A binder at this site on a PAS domain-containing protein faces a mixed chemical problem: nonpolar side chains lie among charged and polar groups, mostly on helices and loops. Covering such a surface displaces water, whose hydrogen bonds then need replacing.

Target sequence: MGIQAIFQPDLSQLGMYAFDVCANKLIGDSAFANIHGLPVDKAANGLSIEFIINRIVDGDRERTAKEVHTAILTGAFIQSQFRVKTESGELKHVGWFGRCLHDADGMPTQFTGGVFDQSKGFVGRH

Starting nanobody sequence: EVQLVESGGGLVQAGGSLRLSCVASGISLEDSLLAWYRQPPGNERDWVATILLSRTNYADSVKGRFTVSRDNAKNTLYLQMNSLEPEDTATYYCWDLKNAIWGQGTLVTVSS

Predicted structure:
Amino acid sequence: MGIQAIFQPDLSQLGMYAFDVCANKLIGDSAFANIHGLPVDKAANGLSIEFIINRIVDGDRERTAKEVHTAILTGAFIQSQFRVKTESGELKHVGWFGRCLHDADGMPTQFTGGVFDQSKGFVGRH
Amino acid sequence: EVQLVESGGGLVQAGGSLRLSCVASGISLEDSLLAWYRQPPGNERDWVATILLSRTNYADSVKGRFTVSRDNAKNTLYLQMNSLEPEDTATYYCWDLKNAIWGQGTLVTVSS
């Protein structure tokens, strides 16, 4: 069986998150924290969604908030991007994807997915 | 043009009750994720409660005492606060995820 080489992203650079919608608590792994420019312990202990949204630059904030809101309500898969400004003033370009799970009553429960550093592009250098 | 305005704060004796309102203009609150926060004097903002659709959730410190609700016809988010304690003294803010905006805040002071 000949398997063609498949270009795959470096999964060690993929940050994972889970957002408990009703508890307003997002937990991210160490890669999530690094991509967002956050302390690892803050992401592990839990973040509110507005903490994440308010770190997004003004030009991306309203659009991203609407994208997250629509994805929560519909449960549709979403892939998008936004820029965050770190405490040092550095601008980080975050790509993200996710999907909100709904329970049997149709209520949003868990929004889970991944983030990656989009400022380096798809080649993963520099 | 888009604005959230909190009201209903004031001075209340411990054990008392207050109802806060957050009225939206320029937007509809109907299907947004909405939250109440509070900022005690000299401290950071702390999450209090969230409402999305028919589901609510609360910080442990307010469970059983506070109730968040929404009246879509009045475009208003409410926080009913019962059994108030001096530790509940704070400026209370509402927040709307869909539009990524905060209200101006309303001060609640609970005297012992």

Every structure and binding outcome here was computed, and nothing was measured. Numbering runs sequentially along each chain, without an antibody scheme. Each step mutated the running best, initially the starting nanobody.

The first step was S32F+W95Y. Binder S32, in CDR1, grazed target H69, while W95, in CDR3, lay against target E50 and I53. The pair was predicted to diminish binding and was dropped. No reliable pose emerged, and neither mutation could be singled out.

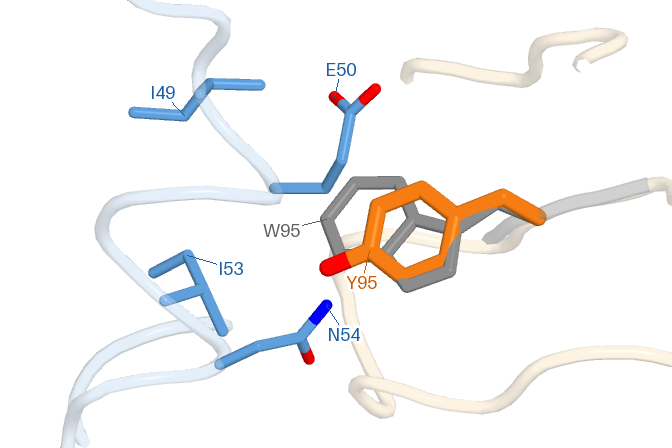
W95Y, overlaid on the earlier pose near target I49, E50, I53 and N54, with the old side chain gray, the new orange and target residues blue. Here and below, any dashes link polar atoms that lie close in one sampled model; some don't hold up in repeat predictions, and the text doesn't count them.

W95L changed only the tryptophan covering target E50 and I53. It was predicted to destabilize the complex, so the starting design stayed. The pose was again uncertain, but leucine may have offered too little surface to replace the broad indole ring.

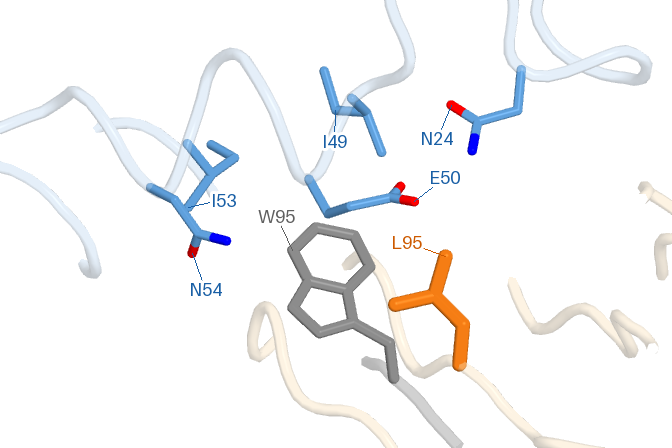
W95L beside target N24, I49, E50, I53 and N54.

K98E+N99Y altered CDR3, where K98 rested on target H69 and N99 just reached target K66. The prediction was a large boost to binding, making this the running best. E98 kept the H69 contact, Y99 lay against target E62 and K66, and binder L97 now met H69 too. The ring's added surface, the charge reversal, or both may have helped.

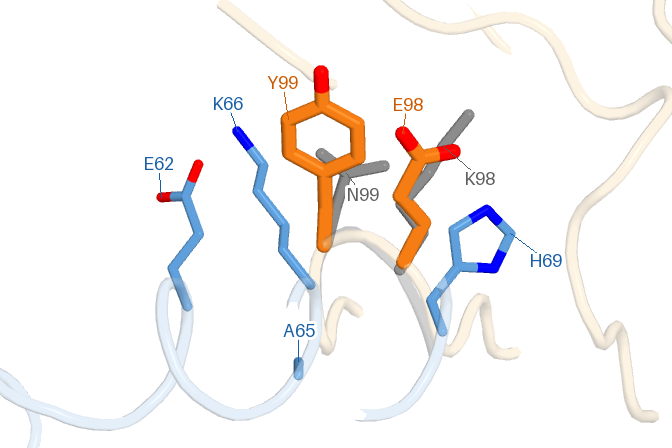
K98E+N99Y with target E62, A65, K66 and H69.

L52M+L97H replaced a CDR2 leucine touching target P108 and a CDR3 leucine touching target I53 and H69. Predicted to destabilize the complex severely, it was discarded. No trustworthy pose was available. A polar histidine may have suited those surroundings poorly, though methionine could also have contributed.

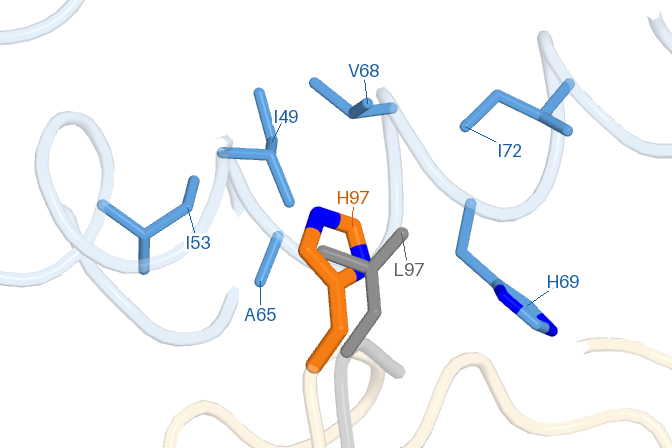
L97H among target I49, I53, A65, V68, H69 and I72.

L52F then changed the leucine on target P108 alone. This was predicted to stabilize the complex and was carried forward. F52 reached target V21, I72 and L73 as well as P108, suggesting that the ring filled this nonpolar patch more completely. Elsewhere, binder Y37 regained a hydrogen bond to target S48, and L97 left target I53.

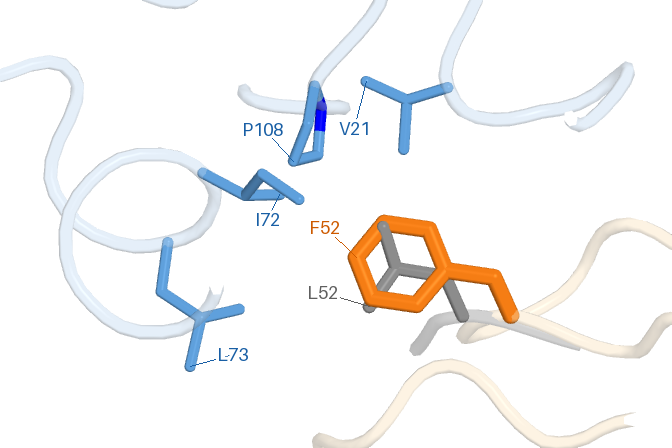
L52F with target V21, I72, L73 and P108.

L97F made the same substitution in CDR3, where leucine now touched target I49 and H69. Binding was predicted to diminish, so L97 remained. F97 added target I53 and V68, but binder D31, W95 and Y99 lost contact with target L73, I49 and E62, respectively. The ring probably won its contacts at the expense of the wider fit.

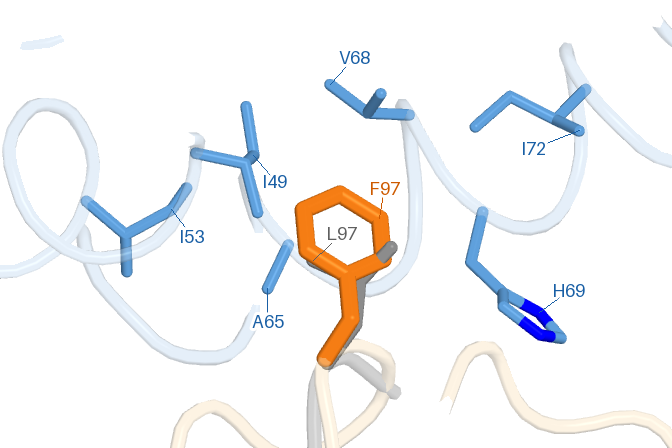
L97F among target I49, I53, A65, V68, H69 and I72.

In S32I+L97Y, the outgoing serine skimmed target H69 and the leucine met target I49 and H69. The pair was predicted to diminish binding sharply and was set aside. I32 pressed on H69 and Y97 hydrogen-bonded to the target V21 backbone, but the pose shifted, and binder Y37 lost hydrogen bonds to target S48 and E50. Either larger side chain could have forced that movement.

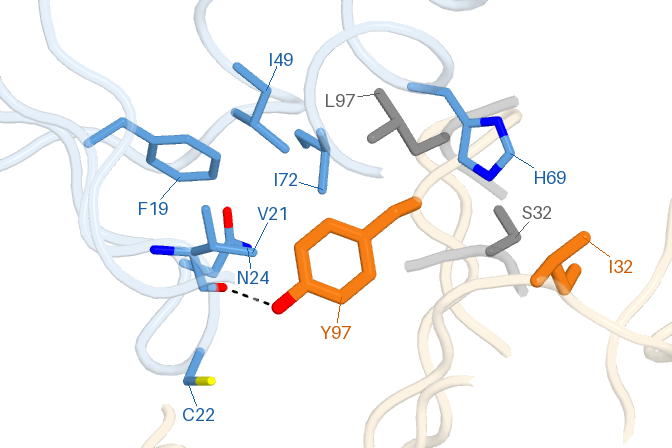
S32I+L97Y with target F19, V21, C22, N24, I49, H69 and I72.

Next came F52Y+L97M, changing the ring on target V21, I72, L73 and P108 and the leucine on target I49 and H69. Strong destabilization of the complex was predicted, and the running best stood. Y52 lost target L73, while M97 added target I72. Placing a hydroxyl in a nonpolar patch may have been costly, but methionine's effect could not be separated.

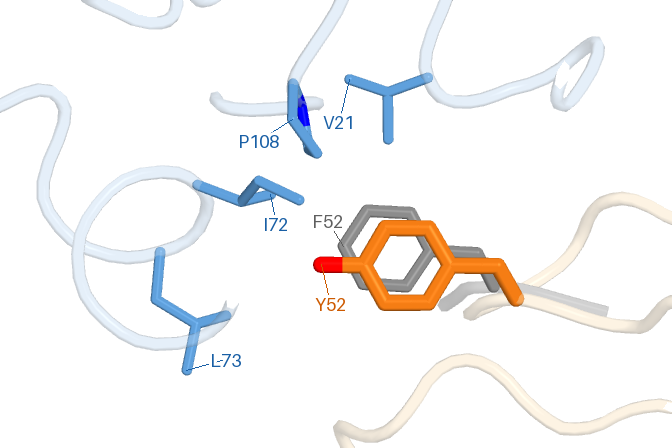
F52Y against target V21, I72, L73 and P108.

L33S shortened a CDR1 residue that leaned on target I49. It was predicted to diminish binding greatly and was rejected. Serine made no lasting target contact, and binder W95 also lost I49, so bulk at position 33 probably supported neighboring packing.

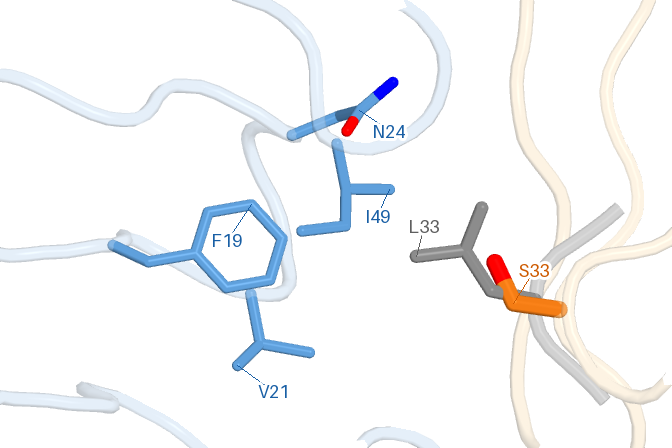
L33S near target F19, V21, N24 and I49.

R55K exchanged positive side chains in CDR2, where arginine lay along target C22 and M107. The swap was predicted to destabilize the complex markedly, so arginine stayed. Lysine touched the same residues, leaving the result unexplained by contacts. Arginine had formed a salt bridge with target D103 in the starting design, so its reach may have mattered.

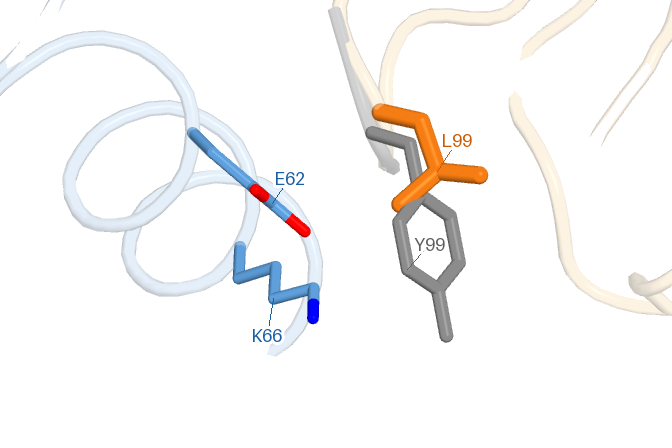
Y99L beside target E62 and K66.



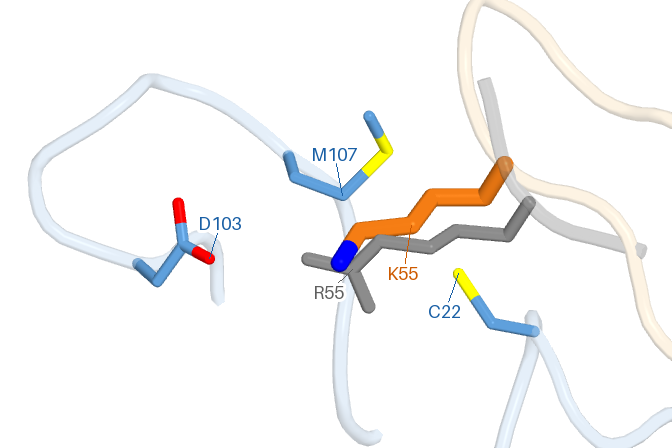
R55K beside target C22, D103 and M107.

Just before R55K, the same running best had received Y99L, replacing the CDR3 ring on target E62 and K66. That step was predicted to diminish binding steeply and was also dropped. Leucine kept E62 but lost K66, suggesting that reaching the lysine mattered.

L33Y followed R55K, enlarging the CDR1 leucine on target I49. Predicted to boost binding, it became the running best. Y33 settled against target V21 and hydrogen-bonded to its backbone, a plausible source of the gain. Binder Y37 meanwhile traded hydrogen bonds with target S48 and E50 for one with target N24.

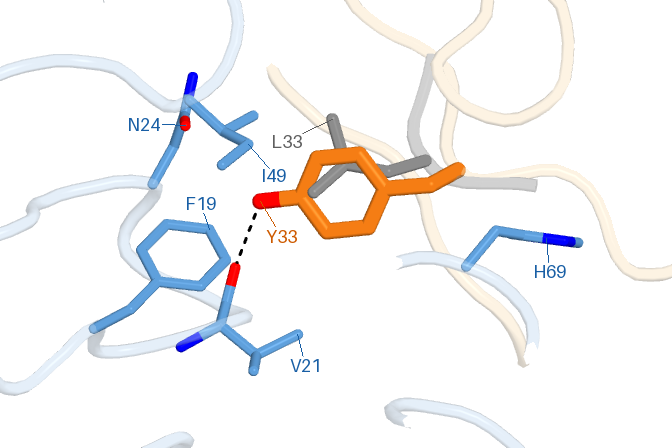
L33Y near target F19, V21, N24, I49 and H69.

Y99E put an acid in place of the tyrosine resting on target K66. It was predicted to destabilize the complex, and tyrosine was retained. E99 formed a salt bridge with K66 but sat close to target E62. Repulsion between the acids, along with the lost ring, probably outweighed the attraction.

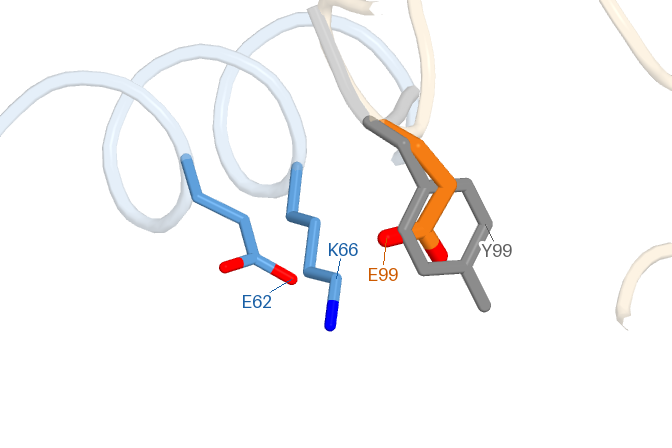
Y99E beside target E62 and K66.

S32A+Y58H changed the serine brushing target H69 and a CDR2 tyrosine without persistent target contact. Together they were predicted to stabilize the complex, and both were kept. Neither gained contacts itself, but binder D31 recovered target L73 and Y33 reached target I49. The benefit may have been indirect, and could not be assigned to either mutation.

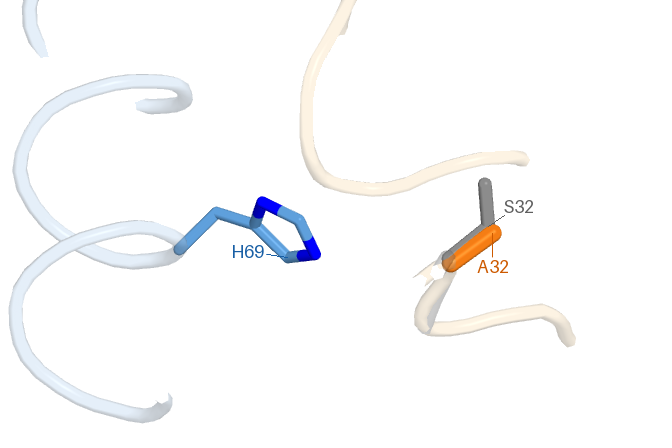
S32A beside target H69.

N57M replaced a CDR2 asparagine nestled against target C22 and A23. Binding was predicted to diminish substantially, so N57 stayed. Methionine met target M107 instead, the pose moved, and backbone hydrogen bonds from binder D31 to target H69 and from Y33 to target V21 disappeared. The longer side chain apparently did not fit the original position.

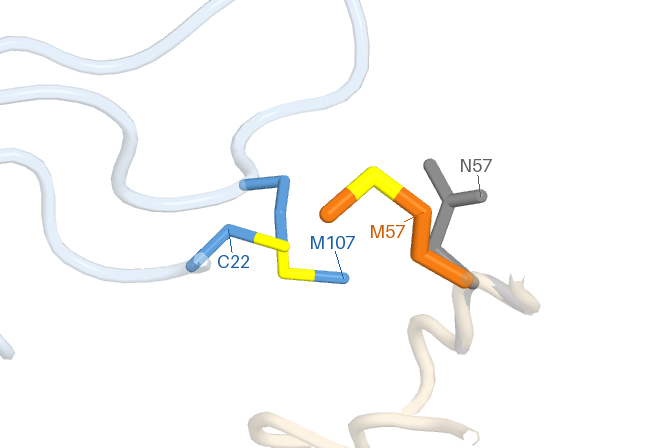
N57M near target C22 and M107, with the old binder overlaid on the new pose.

Y33L restored leucine where tyrosine touched target V21 and I49 and bonded to the V21 backbone. The reversal was predicted to destabilize the complex greatly and was not kept. Leucine only grazed target V21, I49 and H69, supporting the inference that tyrosine's ring and hydroxyl anchored CDR1.

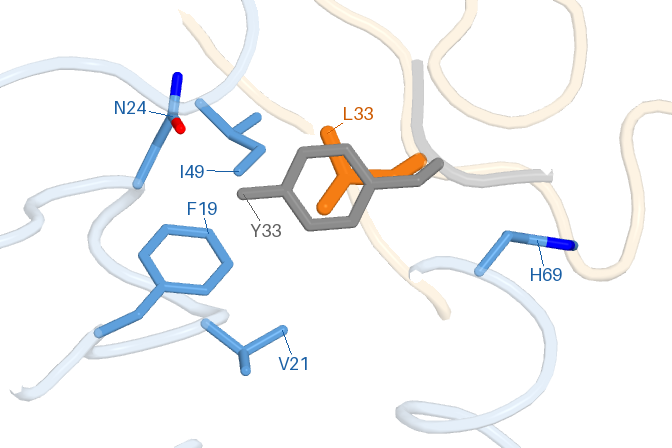
Y33L near target F19, V21, N24, I49 and H69.

The best design overall carried S32A+L33Y+L52F+Y58H+K98E+N99Y. It had a confidently modelled interface and was predicted to bind far better than the start.

Final sequence: EVQLVESGGGLVQAGGSLRLSCVASGISLEDAYLAWYRQPPGNERDWVATIFLSRTNHADSVKGRFTVSRDNAKNTLYLQMNSLEPEDTATYYCWDLEYAIWGQGTLVTVSS

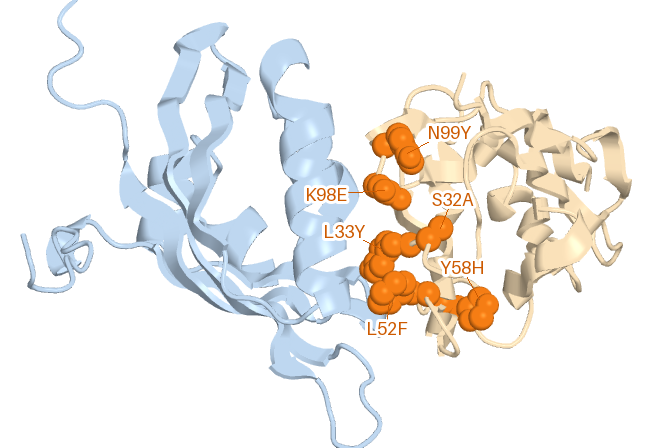
The final complex, with the target pale blue, the binder pale orange and side chains differing from the start as orange spheres.

For this target, the predictions favored aromatic binder residues in particular places: F52 on the nonpolar patch of target V21, I72, L73 and P108; Y33 bonding to the target V21 backbone; W95 across target I49, E50 and I53; and Y99 against target K66. Around these they preferred leucine at binder position 97, arginine at 55 and compact asparagine at 57. Binder D31, Y37 and W47 also carried contacts but were never varied, while A32, H58 and E98 were never tested alone. The predictions disfavored shrinking the aromatic anchors, placing an acid beside target E62, and adding bulk that gained local contacts while disturbing the rest of the interface.